The surface covered by the binder lay on an HTH arsR-type domain-containing protein from Actinomycetes. It comprised a helical stretch bearing lysine, arginine and small hydroxyl side chains, the neighbouring strands, and a loop near the N-terminus. The binder was a 76-residue helical minibinder. Every structure and binding outcome described here was computed, not measured.

Target sequence: MAATQQYVYPDRDEIRIEAVLAALADPVRLDMVRQLADAGSEISCSGFDVAVTKSTLTHHLRTLREAGIIMGRQQGTARYNSLRRNDLDELFPGLLQGVLAARR

Starting binder: SKKVKKLEQEINDYEFVLIDYDQELKKLDKAEKKSGGKDPKIKQKKKDVKREKKVAKRKMKKVEKKLKKAEKAEAQ

Structure prediction before any mutation:
Amino acid sequence: MAATQQYVYPDRDEIRIEAVLAALADPVRLDMVRQLADAGSEISCSGFDVAVTKSTLTHHLRTLREAGIIMGRQQGTARYNSLRRNDLDELFPGLLQGVLAARR
Amino acid sequence: SKKVKKLEQEINDYEFVLIDYDQELKKLDKAEKKSGGKDPKIKQKKKDVKREKKVAKRKMKKVEKKLKKAEKAEAQ
């Protein structure tokens, strides 16, 4: 039972708009979301191009994960991250597209 | 509970951070051997990584204490 709970994310119906907006209101986290969108696939934790320590990066990933923006997948000693794009697009039409198009 | 599960996930996150630091130290050890042990930039980088790893260990121990407190409170 407990062995299957590697990541804690909100279920689709637990995702709240204010939590999503709060998680995106950070320049590093916004940049990480852009990198995921540009990749179009999952990115390992070390695959993010950000100038922060590994412990700070992990905190950012946890913030995004708990808000429902990304999901994680563990494989051996590696962790991979991907956008919950379908969920976000269905729950909040246009939101992610607008965020990704912003340049300021 | 959600609180306990979140703390367990945070500890798991730190465990992977520590693994990543160890892998980086292994890469730096290899690079140091290639340079004949003379490159002060590699020596300084190893020092910085070890410092960051120590900070991550301290943060993880703090979360472990929070987890134990949360488990006791929910068992009451």

Each variant was made from the best design up to that point, called the parent, and compared with it. Swaps always refer to the binder.

## Variant 1

Asp20→Gln with Lys26→Ala, both in the first helix, was expected to raise affinity. Gln20 rested against target Lys54 as the aspartate had, and position 26 made no lasting contact in either form. Binder Phe16 slipped away from target Gln74 and Thr77. These contacts did not explain the gain. Both swaps were carried forward.

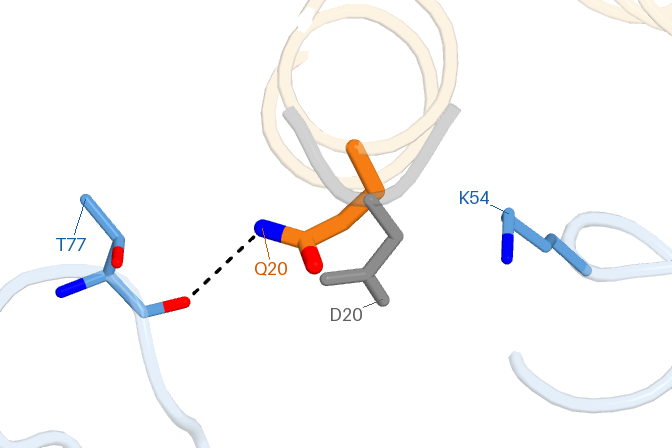
Asp20→Gln near target Lys54 and Thr77, with the old side chain in gray, the new one in orange and target residues in blue. In every panel, a dashed line is a polar contact in that particular model; only those that persist from model to model count as bonds in the text.

## Variant 2

Phe16→Trp with Val55→Glu improved predicted binding. Trp16 kept the ring's contacts with target Cys45 and Arg79 and added a hydrogen bond to the backbone of target Thr77. Tryptophan has a ring NH that phenylalanine lacks, a plausible source of the gain, although Glu55, in the second helix and without a steady contact here, may have contributed. This variant became the parent.

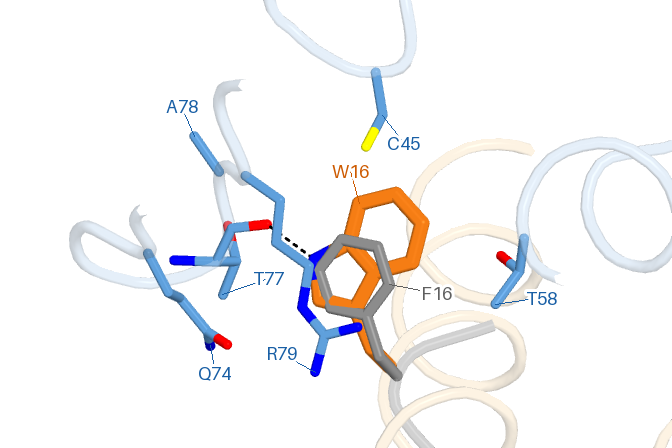
Phe16→Trp among target Cys45, Thr77 and Arg79.

## Variant 3

With Glu8→Tyr and Glu10→Trp, affinity probably sank below the parent's. Trp10 still lay against target Arg62 and formed a hydrogen bond to target Glu66, but the salt bridge to Arg62 was gone. Position 8 stayed off the interface, so the lost charge pair seemed the likelier cause. The parent was kept.

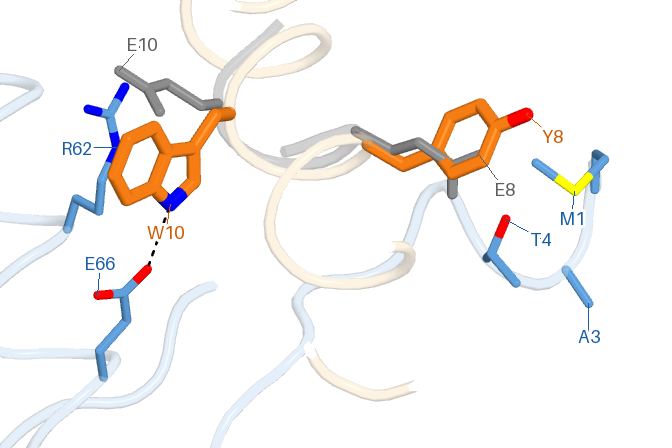
Glu10→Trp and Glu8→Tyr, shown with target Arg62, Glu66 and N-terminal residues.

## Variant 4

Gln23→Glu with Glu52→Gln was expected to lower affinity sharply. The complex could no longer be modelled reliably. In the parent, Gln23 had hydrogen-bonded to target Thr77, and Glu52, in the second helix, had leaned on target Thr53. Losing an amide donor at one position or an acid near this basic surface at the other could have been responsible. Neither swap was kept.

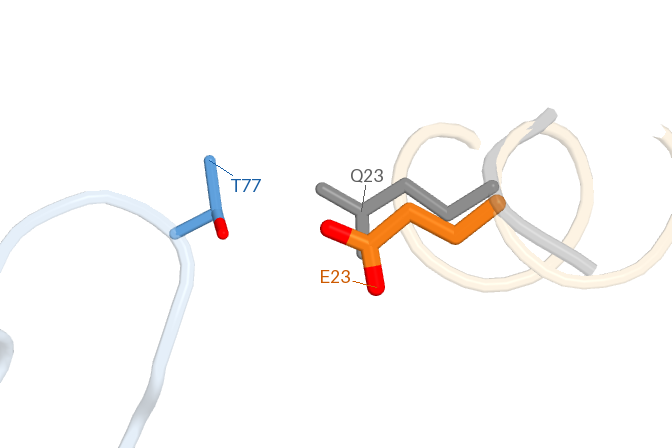
Gln23→Glu beside target Thr77, overlaid on the parent's pose.

## Variant 5

Lys2→Phe with Asp13→Glu reduced predicted binding. Asp13 had formed salt bridges with target Arg62, Arg65 and Arg79; the longer glutamate lost the one to Arg79, and binder Val17 left target Thr58. Phe2 traded a salt bridge with target Glu14 for contact with target Val8, which binder Gln9 also reached. The arginine cluster may have needed the shorter acid. The parent stayed.

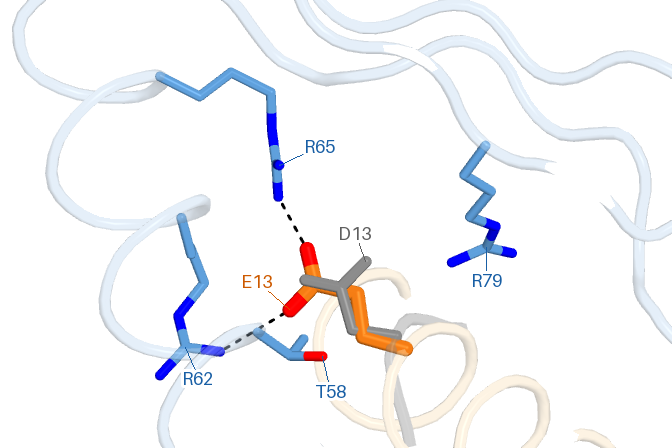
Asp13→Glu among target Thr58, Arg62, Arg65 and Arg79.

## Variant 6

After Lys5→Glu and Asn12→Arg, affinity probably fell far below the parent's. No dependable binding arrangement emerged. Lys5 had only grazed target Val8, whereas Asn12 had hydrogen-bonded to target Arg79. An arginine there would bring positive charges together, a possible cause of the drop. Both swaps were discarded.

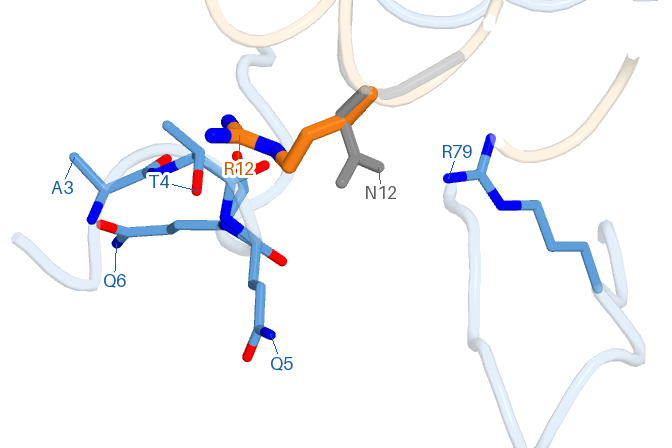
Asn12→Arg near target Arg79 and Gln6, superimposed on the parent's pose.

## Variant 7

Tyr14→Leu with Gln20→Tyr was expected to weaken binding greatly. Position 14 brushed target Ser55 before and after. Tyr20 stayed against target Lys54 but lost the hydrogen bond that the parent's Gln20 made to the backbone of target Thr77. New contacts appeared elsewhere, yet binder Lys2 and Glu24 lost their salt bridges and Val17 left Ser55, suggesting that the bulky ring had shifted the helix. The parent was retained.

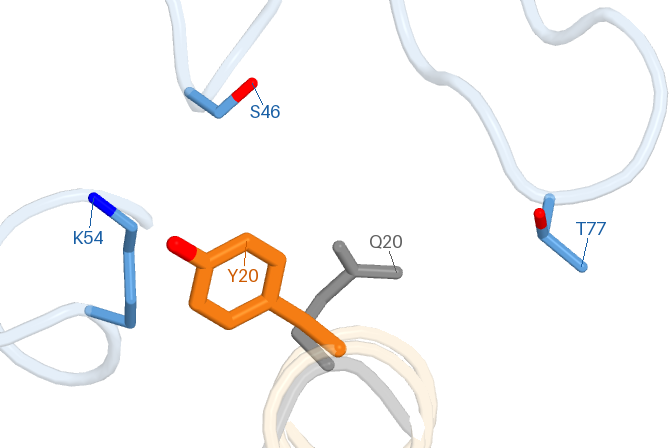
Gln20→Tyr with target Ser46, Lys54 and Thr77.

## Variant 8

Asp13→Pro with Lys59→Tyr greatly reduced predicted binding. The binder's placement became uncertain. Proline removed the acid that had engaged the target's arginine cluster, and it also tends to disrupt helices. Lys59, in the second helix, had only skimmed target Ser55, so position 13 was the stronger suspect. Neither swap was adopted.

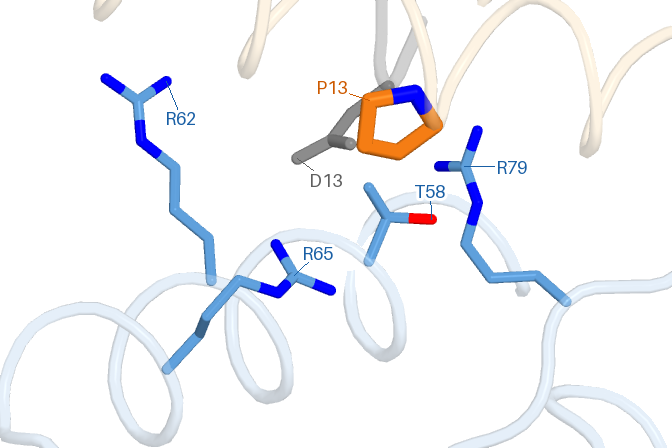
Asp13→Pro with target Thr58, Arg62, Arg65 and Arg79.

## Variant 9

The affinity of the Lys2→Leu, Tyr21→Thr variant probably sank far below the parent's. It had no trustworthy docked structure. Lys2 had paired with target Glu14, and Tyr21 had lain against target Lys54. A small polar threonine may have covered the lysine's hydrocarbon stem poorly, but the two losses could not be separated. The parent stood.

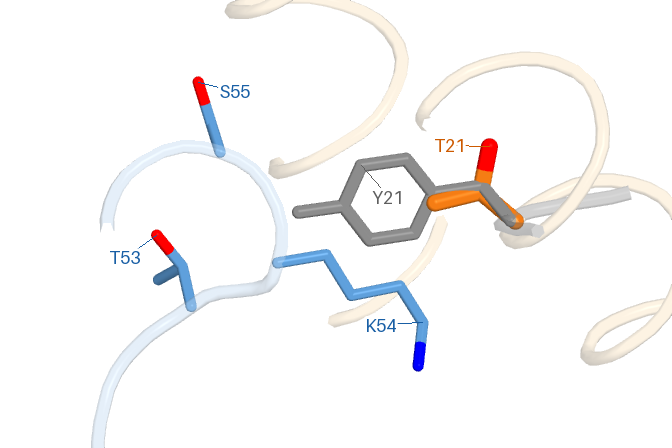
Tyr21→Thr near target Thr53, Lys54 and Ser55, placed on the parent's pose.

## Variant 10

Glu10→Lys with Tyr21→Asn was expected to lower affinity severely. The modelling did not settle on a bound position. Lys10 would put a like charge where glutamate had paired with target Arg62, and Asn21 offered less nonpolar surface beside target Lys54. Either could explain the result, and both were dropped.

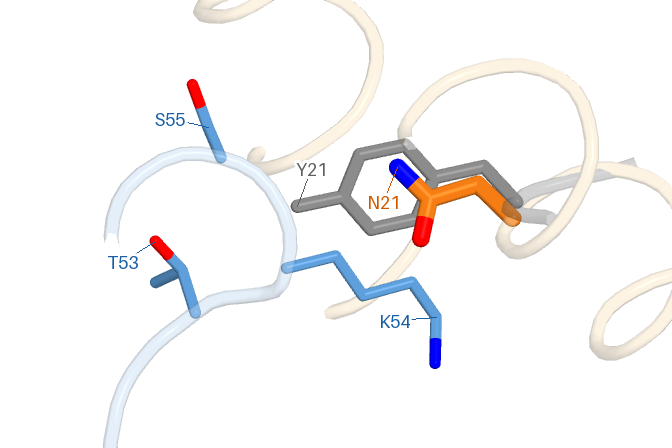
Tyr21→Asn near target Thr53, Lys54 and Ser55, overlaid on the parent's pose.

## Variant 11

Asp13→Ser with Glu24→Pro cut predicted binding sharply. No reliable complex was obtained. The swaps removed the acids facing the target's arginine cluster and its Lys54, and put a proline into the first helix. Lost charge pairing and helix distortion were both plausible causes. The parent was unchanged.

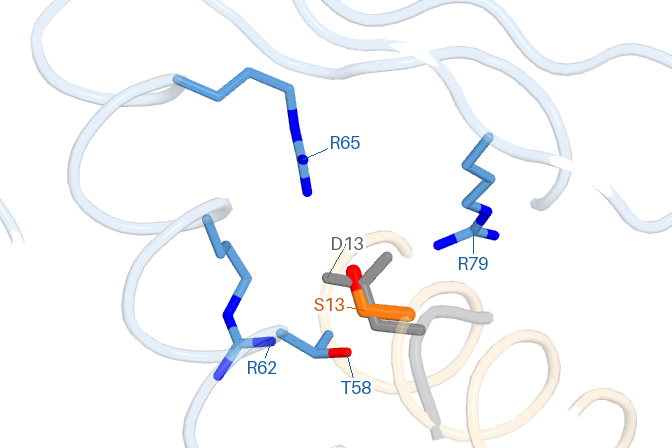
Asp13→Ser among target Thr58, Arg62, Arg65 and Arg79, shown on the parent's pose.

## Variant 12

With Glu10→Arg, Tyr21→Arg and Glu24→Lys, affinity probably dropped far below the parent's. The binder could not be positioned with any certainty. The original side chains had met target Arg62 or Lys54, so each swap aimed a positive charge at a positive partner, and repulsion seemed likely. None was kept.

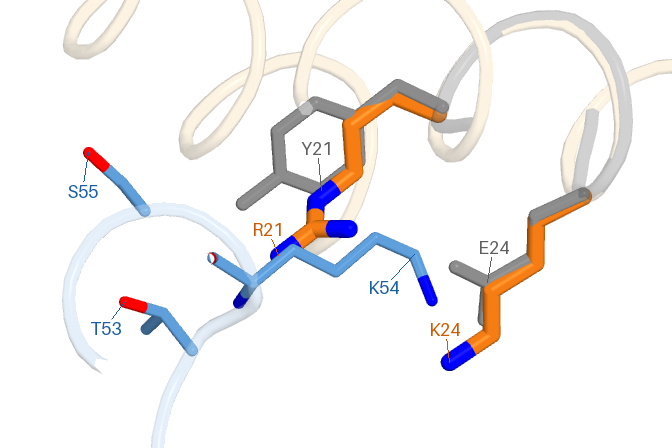
Tyr21→Arg and Glu24→Lys near target Thr53, Lys54 and Ser55, superimposed on the parent's pose.

## Variant 13

Gln9→Tyr with Glu24→Gln was expected to lower affinity a great deal. Position 9 moved its contact from target Tyr7 to Gln6 and Val8. Gln24, similar to glutamate in size but neutral, gave up the salt bridge with target Lys54 and scarcely reached it. That suggested the charge mattered, though Tyr9 may have shared the cost. The parent remained.

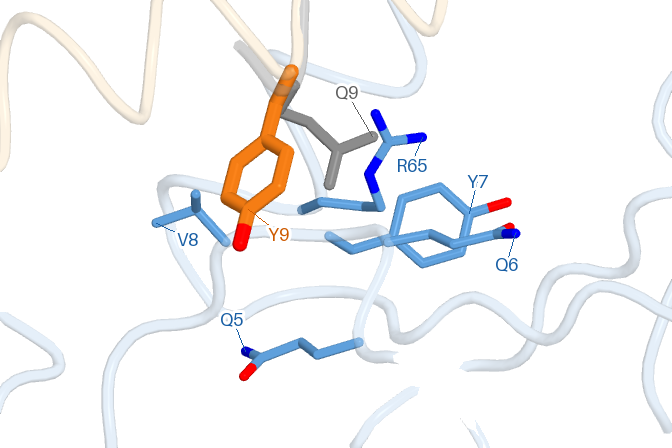
Gln9→Tyr beside target Gln6, Tyr7, Val8 and Arg65.

## Variant 14

Lys5→Arg, Lys6→Arg and Val63→Ala together improved predicted binding. Arg5 grazed target Val8 and Arg6 lay against target Glu66, much as the lysines had, while position 63 stayed off the interface. Elsewhere, binder Gln9 gained a hydrogen bond to the backbone of target Gln6, and binder Tyr14 and Lys59 engaged target Ser55. Binder Lys2 lost its salt bridge, which was apparently dispensable. No single swap could be credited, and all three were carried forward.

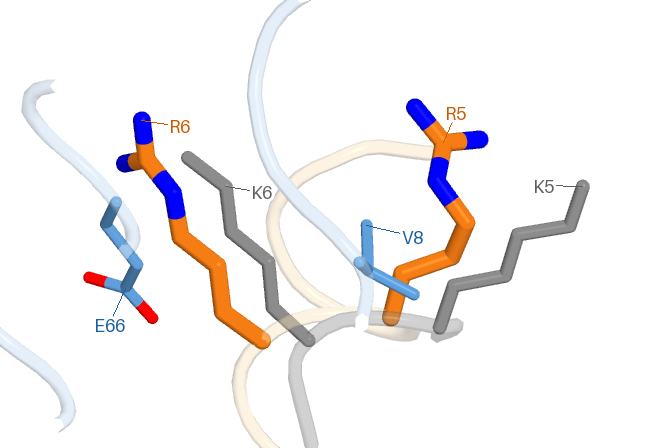
Lys6→Arg and Lys5→Arg with target Val8 and Glu66.

## Variant 15

The Arg6→Asp, Glu24→Met variant's affinity probably sank far below that of the new parent. Asp6 put a negative charge close to target Glu66, and Met24 touched target Lys54 without the salt bridge. Binder Trp16 reached target Thr58, but Gln9, Tyr14 and Lys59 lost contacts. Poorer charge matching at both positions was a reasonable explanation. The swaps were discarded.

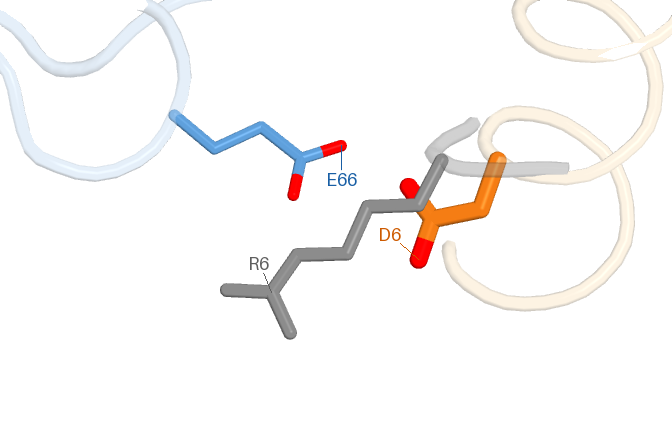
Arg6→Asp beside target Glu66.

## Variant 16

Arg6→Ile with Tyr14→Ser was expected to lower affinity. Ile6 hardly reached target Glu66, Ser14 lost the tyrosine's contact with target Ser55, and binder Lys59 lost its hydrogen bond to that serine. Both replacements may have been too short for their partners. The parent was kept.

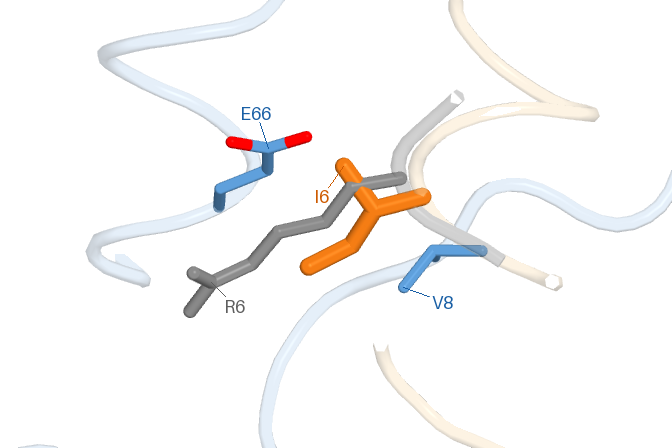
Arg6→Ile with target Val8 and Glu66.

## Variant 17

Tyr21→Ile with Arg58→Met improved predicted binding. Ile21 only brushed target Lys54, giving up the tyrosine's close contact and backbone hydrogen bond, and binder Gln23 lost its bond to target Thr77. However, binder Glu52 gained a salt bridge to Lys54, and Tyr14 gained contact with target Thr58 and a hydrogen bond to Arg62. A compact nonpolar residue at 21 may have allowed this reseating. Position 58 made no steady contact, but losing its positive charge could also have helped. This variant became the parent.

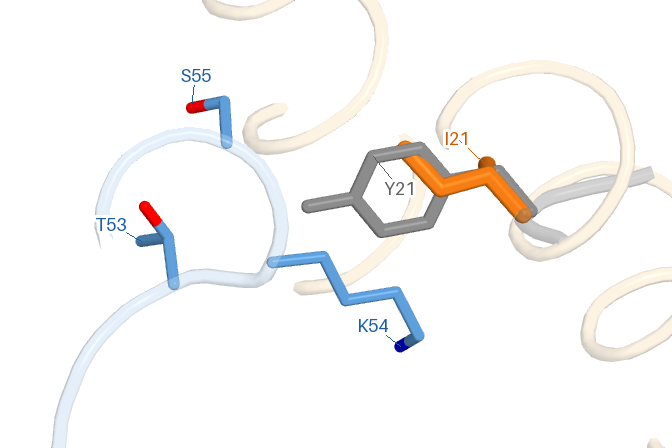
Tyr21→Ile near target Thr53, Lys54 and Ser55.

## Variant 18

With Lys59→Val and Lys68→Ala, affinity probably fell below the parent's. Lys59 had by then been hydrogen-bonding to target Ser55 and Thr56, whereas valine, short and without a donor, made no lasting contact. Binder Tyr14 also left target Thr58, and Val17 left Ser55. Position 68 was off the interface, which pointed to 59 as the likelier cause. Neither swap was kept.

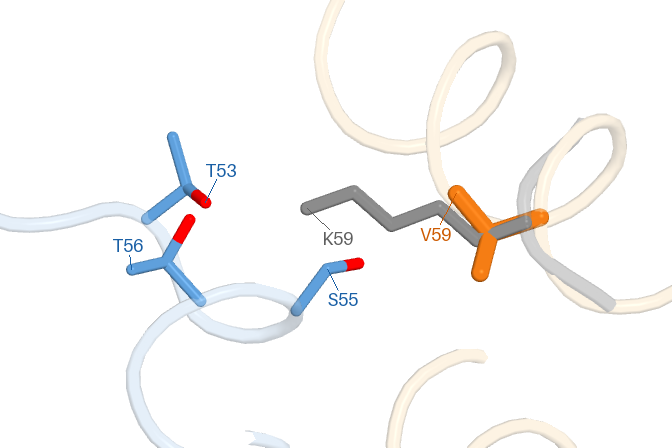
Lys59→Val near target Thr53, Ser55 and Thr56.

## What the target favored

Variant 17 was the best design overall, with a confidently modelled interface and predicted binding far better than at the start. It carried Lys5→Arg, Lys6→Arg, Phe16→Trp, Asp20→Gln, Tyr21→Ile, Lys26→Ala, Val55→Glu, Arg58→Met and Val63→Ala.

Final binder: SKKVRRLEQEINDYEWVLIQIDQELAKLDKAEKKSGGKDPKIKQKKKDVKREKKEAKMKMKKAEKKLKKAEKAEAQ

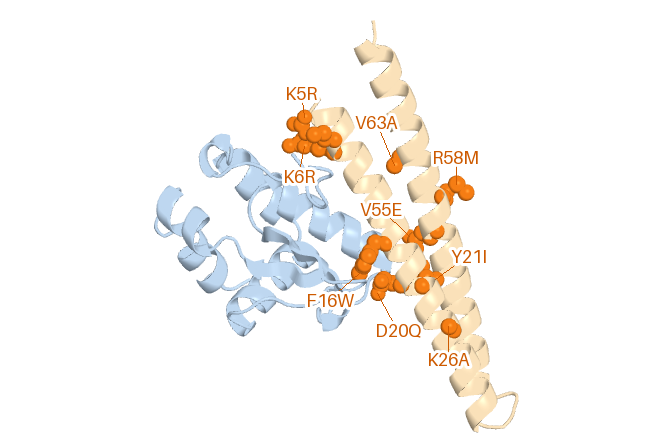
The final complex, with the target in pale blue, the binder in pale orange and side chains that differ from the start as orange spheres.

Because swaps always came in groups, the preferences at single positions were inferences. The predictions chiefly favored acids facing the target's basic residues: a short Asp13 in the cluster of Arg62, Arg65 and Arg79, Glu10 against Arg62, and Glu24 and Glu52 against Lys54. Opposite target Glu66, they favored a long basic side chain at binder position 6.

Around those charges, the favored binder had Trp16 against target Cys45 and Arg79, with Trp16 and Gln20 both hydrogen-bonding to the Thr77 backbone. Binder Tyr14 and Val17 covered target Ser55 and Thr58, and a nonpolar Ile21 sat at the edge of Lys54. Amides at binder positions 9 and 12 met the target's N-terminal loop and Arg79, respectively. From the second helix, Glu55 hydrogen-bonded to target Thr53, and Lys59 to Ser55 and Thr56.

The predictions disfavored removing or reversing the interface acids, lengthening Asp13, placing new positive charges opposite the target's arginines or Lys54, and putting an acid beside its Glu66. They also went against proline in the first helix, a bulky ring at 20, polar replacements for Tyr21, and shorter side chains at 6, 14 or 59.